User: How does a nanobody grip a site where exposed aromatic and aliphatic side chains lie among charged ones? The target is a DUF4279 domain-containing protein from Chryseobacterium.

Target sequence: MTEYILKIEASKQFFPQITSVLGIEPSKTDYAWELSIKENDEVFTKAIPYFISLIEHKRSELEKIGITGGSVSVWLYKVYIGQCNMEFSPAEMKLLSDHDITLCVSCWEDVKDDQVEKNR

Starting nanobody: EVQLQASGGGLVQAGGSLRLSCAASGSGYSFIIMAWYRQSPGKERELVAKSILGVLSSADSVKGRFTISNDAAKNTVDLQMNSLKPEDTAVYYCNARAVRTRIGNGRQEDVWGQGTQVTVSS

Co-folded model of the target and the binder:
Amino acid sequence: MTEYILKIEASKQFFPQITSVLGIEPSKTDYAWELSIKENDEVFTKAIPYFISLIEHKRSELEKIGITGGSVSVWLYKVYIGQCNMEFSPAEMKLLSDHDITLCVSCWEDVKDDQVEKNR
Amino acid sequence: EVQLQASGGGLVQAGGSLRLSCAASGSGYSFIIMAWYRQSPGKERELVAKSILGVLSSADSVKGRFTISNDAAKNTVDLQMNSLKPEDTAVYYCNARAVRTRIGNGRQEDVWGQGTQVTVSS
Repeated sequence: MTEYILKIEASKQFFPQITSVLGIEPSKTDYAWELSIKENDEVFTKAIPYFISLIEHKRSELEKIGITGGSVSVWLYKVYIGQCNMEFSPAEMKLLSDHDITLCVSCWEDVKDDQVEKNR
Repeated sequence: EVQLQASGGGLVQAGGSLRLSCAASGSGYSFIIMAWYRQSPGKERELVAKSILGVLSSADSVKGRFTISNDAAKNTVDLQMNSLKPEDTAVYYCNARAVRTRIGNGRQEDVWGQGTQVTVSS
């Protein structure tokens, strides 16, 4: 199972303005403005190019409300069984680098009954 | 940093129902796995139900009787327990596996709740 998140860290008062600038409703606004894409969503889209397309022409507007390069990141959550294999194309890495966006990866092994007996 | 608040246990007669609730809190954390476990006296702790990135499932031993649900906005997972049997008597534990999603300050947590007693009388 895989989930990609465009994460924008800001004071909560700016979340409606981020929504207005990007023209898309967030999936979650608890401690950051977050847009989620899960691998089981109906629309199959390559997440990194899609996230970049949302923000690439909006950086100036985001800066006006205090959103700087360090405030924007992409997170990949992966829950795996056995092996955790991932690929990032040179094109995807160039998109992230050109926009000064950090890719953060968090991988977790799925929980099972016999494995739980040995935890803590 | 990460804390779990569990509630809903108690004493119930066989055939009855209970609902357990677990709410997770932690500034800047995303909750990747949330689960309910139980432990009967003299037995190993066992998985009852889990939420993996919002995908819900129950263990075979309770399938059809126990249903897990989640509220992603509140970071909560609830366990609806129906058709309770004396064999379901145990301490029920909430577990959360979470990641702090701050650039340059990432952290993983595996946190357990205090446990709540469920007792099913015959």

Expert: It has to cover the greasy patches while leaving nearby charges with water or a partner. All structures and binding outcomes here are computed, not measured. Numbering is sequential along each chain, rather than by an antibody scheme. Each design mutates the best so far, the template.

User: What does leucine in place of Ile33, in CDR1, do?

Expert: It scores below the template. Ile33 rests against the target's Val111, which leucine only grazes. The two are isomers, so branching near the backbone probably matters.

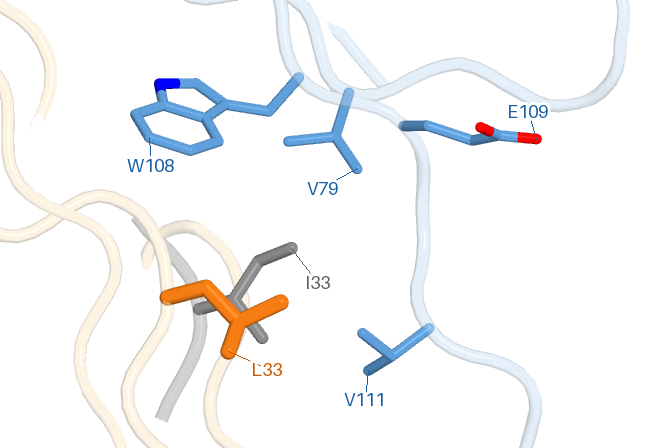
Leucine in place of Ile33 near target Val111, with the old side chain gray, the new orange and target residues blue. The close-ups each come from a single predicted structure, whose polar contacts are dashed; the text counts only contacts that most of the models share.

User: And arginine in place of Lys50, in CDR2, with valine in place of Ala98, in CDR3?

Expert: That scores far below the template, with no reliable binding mode predicted. Lys50 forms a salt bridge with target Asp110 and hydrogen-bonds to the backbone of target Val111, while Ala98 only brushes target Trp108. Arginine keeps the charge but may fit poorly, though valine could also be responsible.

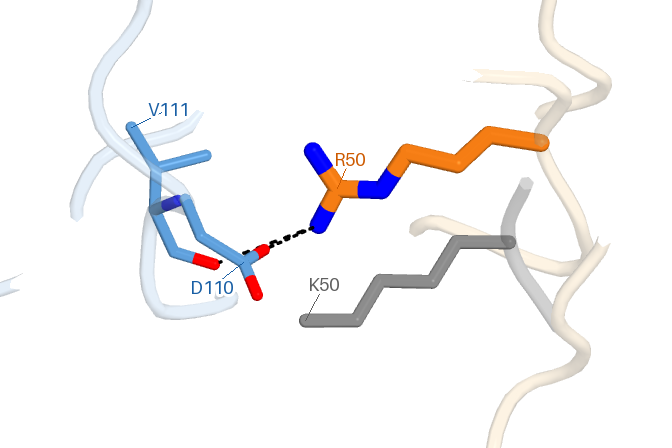
Arginine in place of Lys50, with target Asp110 and Val111.

User: What about asparagine in place of the binder's Asp110, in CDR3?

Expert: It scores about level, so the template stays. The aspartate has no lasting contact and asparagine merely skims target Glu117, suggesting this charge matters little.

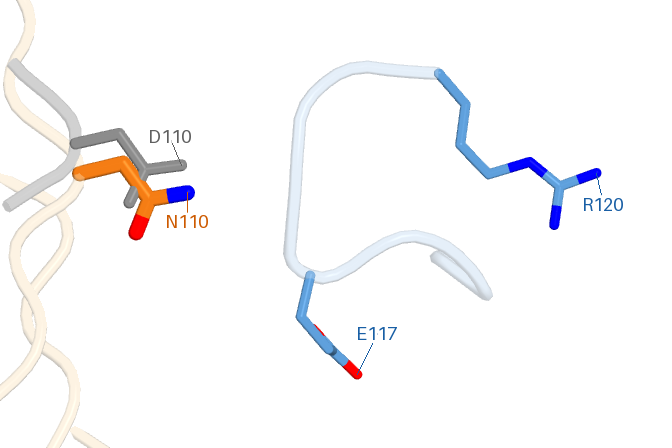
Asparagine in place of binder Asp110, with target Glu117 and Arg120.

User: Alanine in place of Ile32, in CDR1?

Expert: This lone mutation scores far below the template. Ile32 lies against the target's Tyr77 and Trp108, and with alanine no dependable complex emerges. A methyl group is presumably too small to cover those rings.

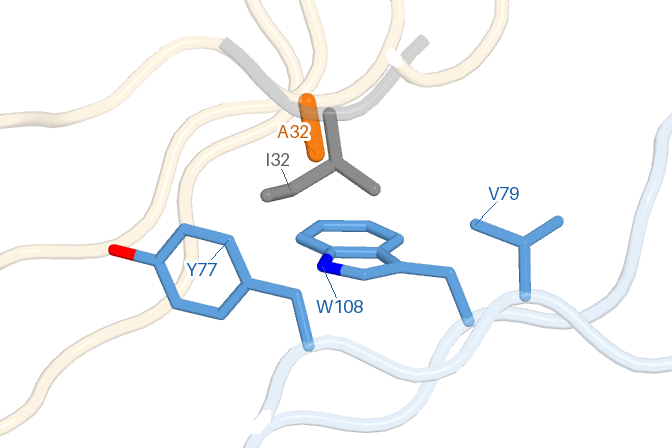
Alanine in place of Ile32, with target Tyr77 and Trp108.

User: How about phenylalanine in place of Ile33, plus isoleucine in place of Arg100, in CDR3?

Expert: The pair scores far below the template, and its placement is uncertain. A ring may crowd target Val111 where Ile33 fits, but Arg100, which grazes target Trp75, changes too.

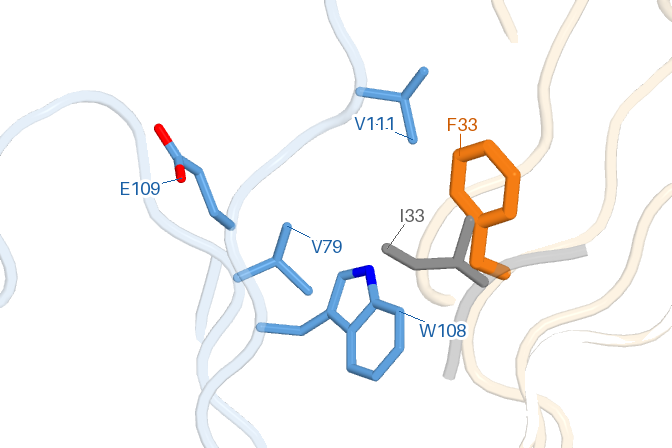
Phenylalanine in place of Ile33, with target Trp108 and Val111.

User: Methionine in place of Gly106, in CDR3?

Expert: It scores above the template and replaces it. Glycine makes no steady contact, whereas methionine lies on the target's Trp75 and Cys104, probably burying more nonpolar surface with its flexible chain. The binder's Ile103 also trades target Ser73 for Cys104.

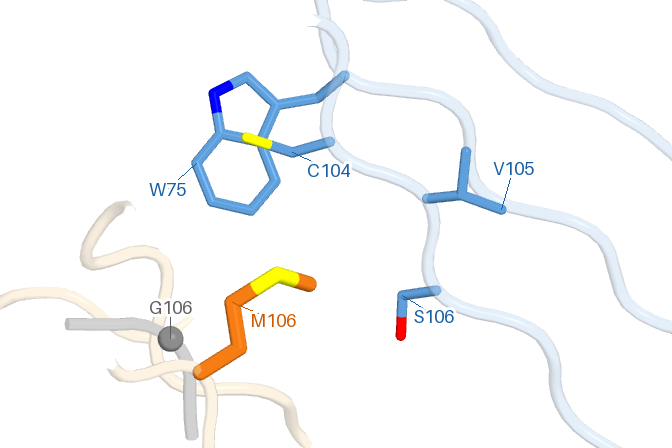
Methionine in place of Gly106, with target Trp75 and Cys104.

User: Leucine in place of Ser27, in CDR1, with valine in place of Leu53, in CDR2?

Expert: Together they score below the template. Leucine touches target Tyr31 less than serine does. Valine keeps Leu53's contact with target Met1 and its backbone hydrogen bond to target Lys38, but loses target Tyr77 and Val79. Its shorter reach is a plausible cause, though not isolated.

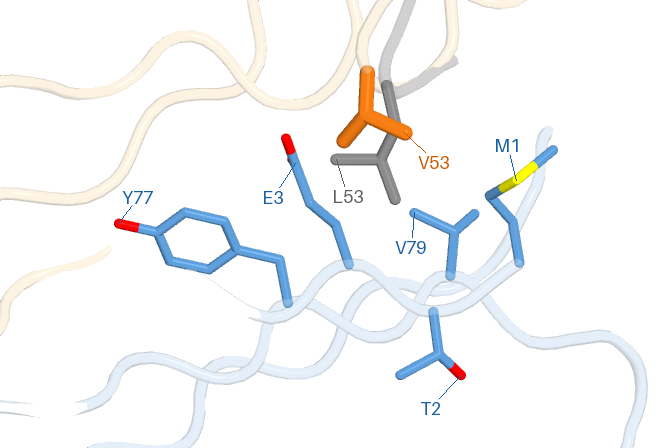
Valine in place of Leu53, with target Met1, Tyr77 and Val79.

User: What follows from methionine in place of Lys50 and isoleucine in place of Thr101, in CDR3?

Expert: The design scores far below the template and lacks a trustworthy predicted position. Methionine cannot form Lys50's salt bridge to target Asp110, and isoleucine lacks the hydroxyl that Thr101, beside target Trp75, offers target Lys7. Either loss could matter.

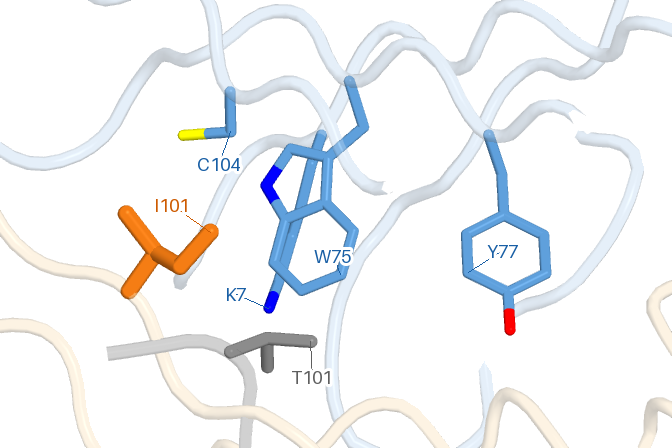
Isoleucine in place of Thr101, with target Lys7 and Trp75.

User: Serine in place of Arg102, in CDR3, with phenylalanine in place of Met106?

Expert: This one scores below the template. Arginine and serine both touch the target only lightly, and phenylalanine meets target Trp75 and Cys104 as methionine does. The contacts leave the drop unexplained.

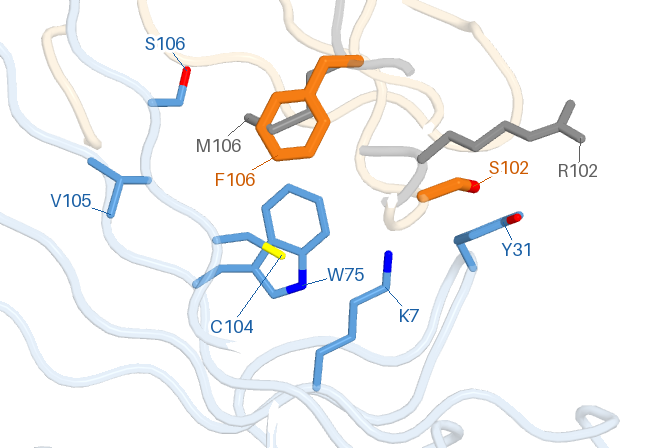
Serine in place of Arg102 and phenylalanine in place of Met106, with target Lys7, Tyr31, Trp75 and Cys104.

User: Asparagine in place of Arg100?

Expert: It scores about the same and is not kept. Arg100 has no persistent contact in this template, and asparagine just brushes target Trp75, so the position appears peripheral.

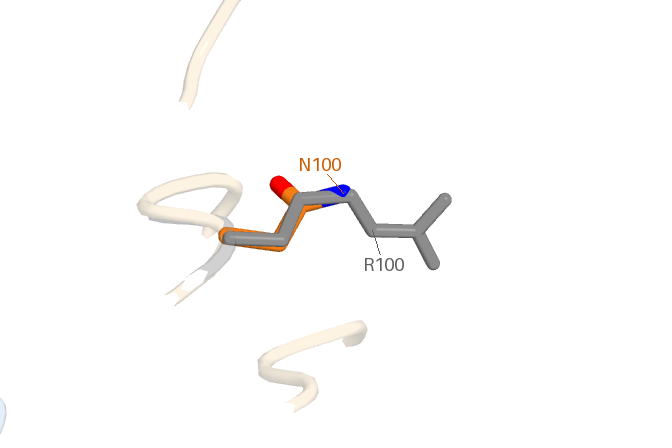
Asparagine in place of Arg100, with no target residue near enough to draw.

User: Alanine in place of Gly54, in CDR2, and glutamine in place of Ile103, in CDR3?

Expert: They score far below the template, leaving no credible docked structure. Ile103 covers target Thr102 and Cys104, a patch that may suit a polar amide poorly. Gly54 hardly reaches target Lys38, but could permit a backbone shape that alanine resists.

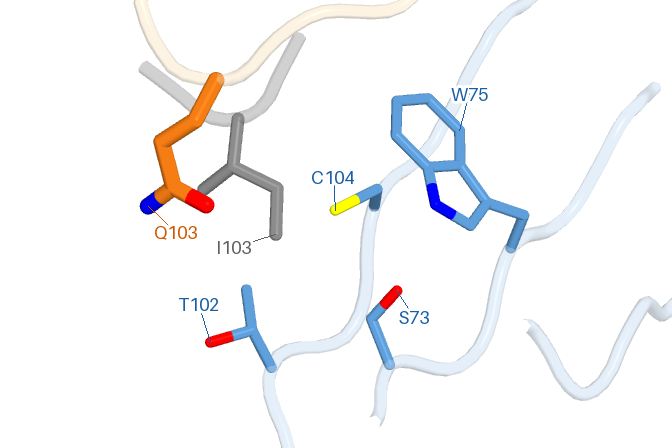
Glutamine in place of Ile103, with target Thr102 and Cys104.

User: Alanine in place of Ser27, with phenylalanine in place of Met106?

Expert: The result scores below the template. Alanine retains target Tyr31, and phenylalanine retains target Trp75 and Cys104. However, binder Val99 loses target Ser106, binder Ile103 slips from Cys104 to target Ser73, and binder Arg45 nears the like-charged target Arg120. Both phenylalanine designs bring Ile103 against Ser73, hinting that the ring disturbs the loop.

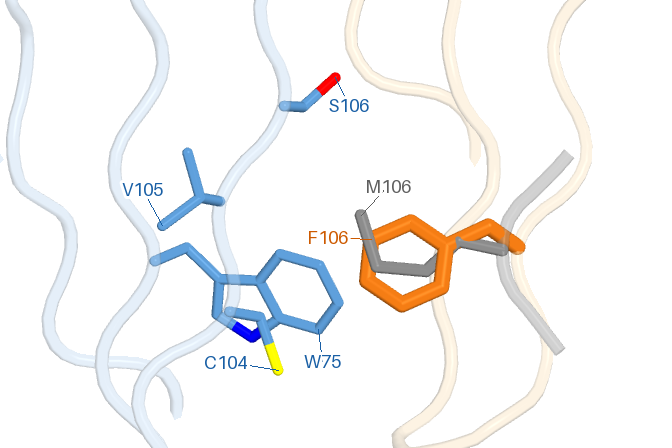
Phenylalanine in place of Met106, with target Trp75, Cys104 and Ser106.

User: Methionine in place of Ile33, and asparagine in place of Arg97, in CDR3?

Expert: This design scores far below the template. Both original residues touch target Val111, whereas their replacements meet only target Trp108. The nanobody shifts, its Ile52 reaching Trp108 and its Leu53 leaving target Tyr77. Losing Val111 may unseat it.

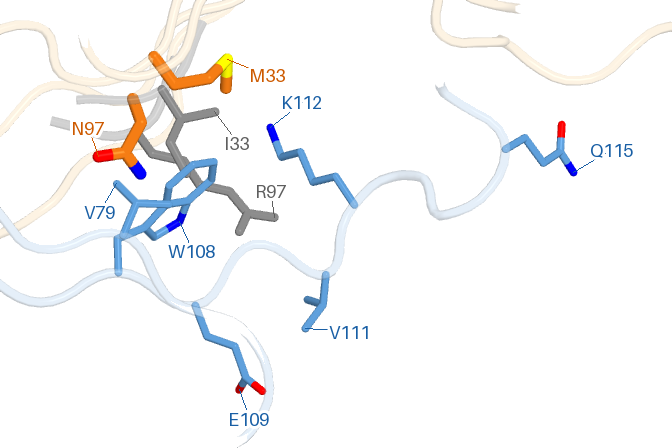
Methionine in place of Ile33 and asparagine in place of Arg97, with target Trp108 and Val111.

User: What if leucine goes in place of both Ile103 and Met106?

Expert: That scores far below the template. Leu103 keeps target Thr102 and adds target Gly70 and Ser73, while Leu106 keeps target Trp75. Neither still covers target Cys104, which suggests that shape matters beyond hydrophobicity.

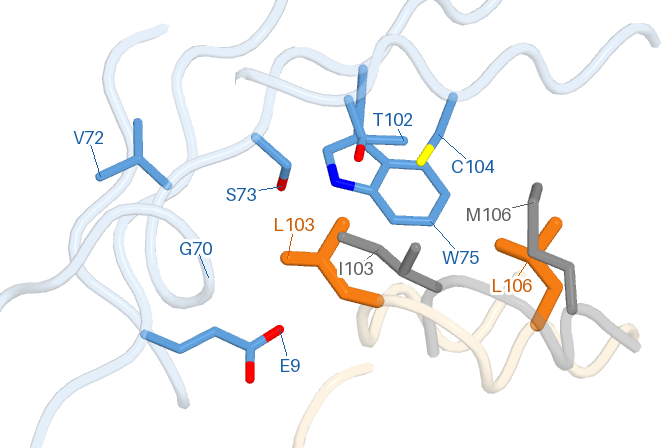
Leucine in place of Ile103 and Met106, with target Ser73, Trp75, Thr102 and Cys104.

User: Tyrosine in place of Ser27, with valine in place of the binder's Glu109, in CDR3?

Expert: The combination scores above the template, and both mutations carry forward. Tyrosine meets target Tyr31 as serine does, perhaps more broadly. Valine, like glutamate, only skims target Trp108, while binder Gln108 gains a hydrogen bond to the backbone of target Cys107. Neither mutation can be credited alone.

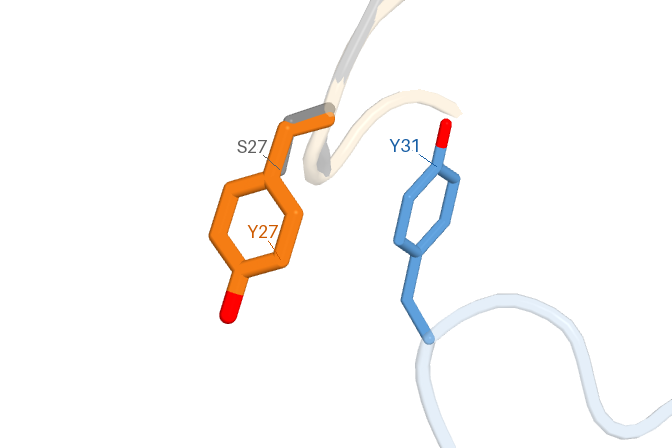
Tyrosine in place of Ser27, with target Tyr31.

User: Histidine in place of Tyr27, and aspartate in place of Ser30, in CDR1?

Expert: This scores above the template and becomes the new one. Histidine loosens the contact with target Tyr31. Aspartate keeps serine's packing and hydrogen bond with target Tyr77, and adds a hydrogen bond to Tyr31 and a salt bridge to target Lys7. These may outweigh its closeness to the negative target Glu34 and two lost hydrogen bonds, binder Asn75 to target Lys28 and binder Thr101 to Lys7. Histidine's share cannot be separated.

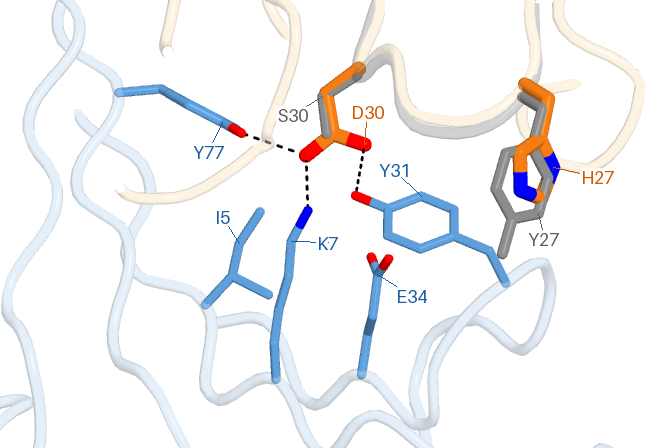
Histidine in place of Tyr27 and aspartate in place of Ser30, with target Lys7, Tyr31, Glu34 and Tyr77.

User: Lysine in place of Arg97?

Expert: It scores on a par with the template, which stands. Both long, positive side chains lie along target Trp108 and Val111, so arginine's guanidinium group seems dispensable.

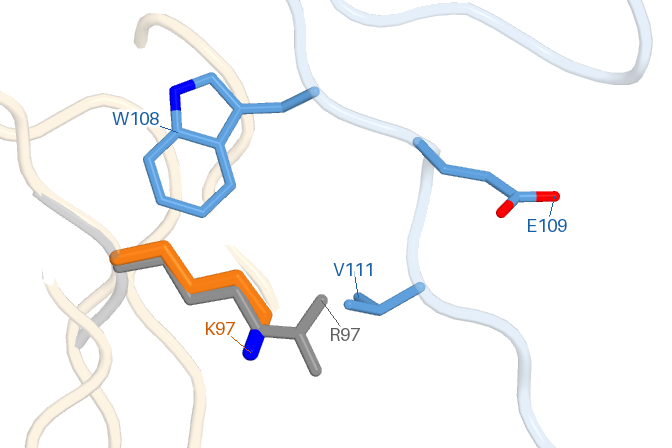
Lysine in place of Arg97, with target Trp108 and Val111.

User: Which design is best overall?

Expert: The one carrying His27, Asp30, Met106 and Val109. It scores far above the starting nanobody, with a confidently predicted interface.

Final nanobody: EVQLQASGGGLVQAGGSLRLSCAASGHGYDFIIMAWYRQSPGKERELVAKSILGVLSSADSVKGRFTISNDAAKNTVDLQMNSLKPEDTAVYYCNARAVRTRIGNMRQVDVWGQGTQVTVSS

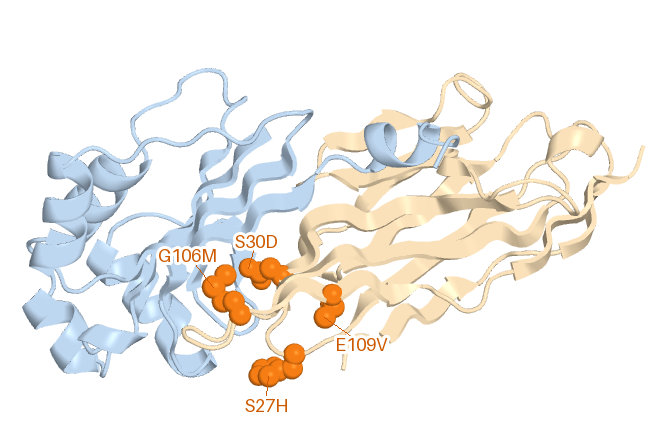
The final complex, with the target pale blue, the binder pale orange and side chains that differ from the start as orange spheres.

User: What does this target want from a binder?

Expert: The predictions favor closely fitted nonpolar side chains: binder Ile32 on target Tyr77 and Trp108, Ile33 on target Val111, Leu53 across target Met1, Tyr77 and Val79, and Ile103 and Met106 over target Trp75 and Cys104. Around them, they favor binder Lys50 opposite target Asp110, binder Asp30 opposite target Lys7, a hydroxyl at binder position 101, and arginine or lysine at 97. Binder positions 100 and 110 tolerate asparagine.

The clearest things to avoid are shrinking the binder's Ile32 and changing Ile33's branching. Paired mutations also caution, less directly, against replacing Lys50, shortening Leu53 or Arg97, altering Ile103, or putting phenylalanine or leucine at 106.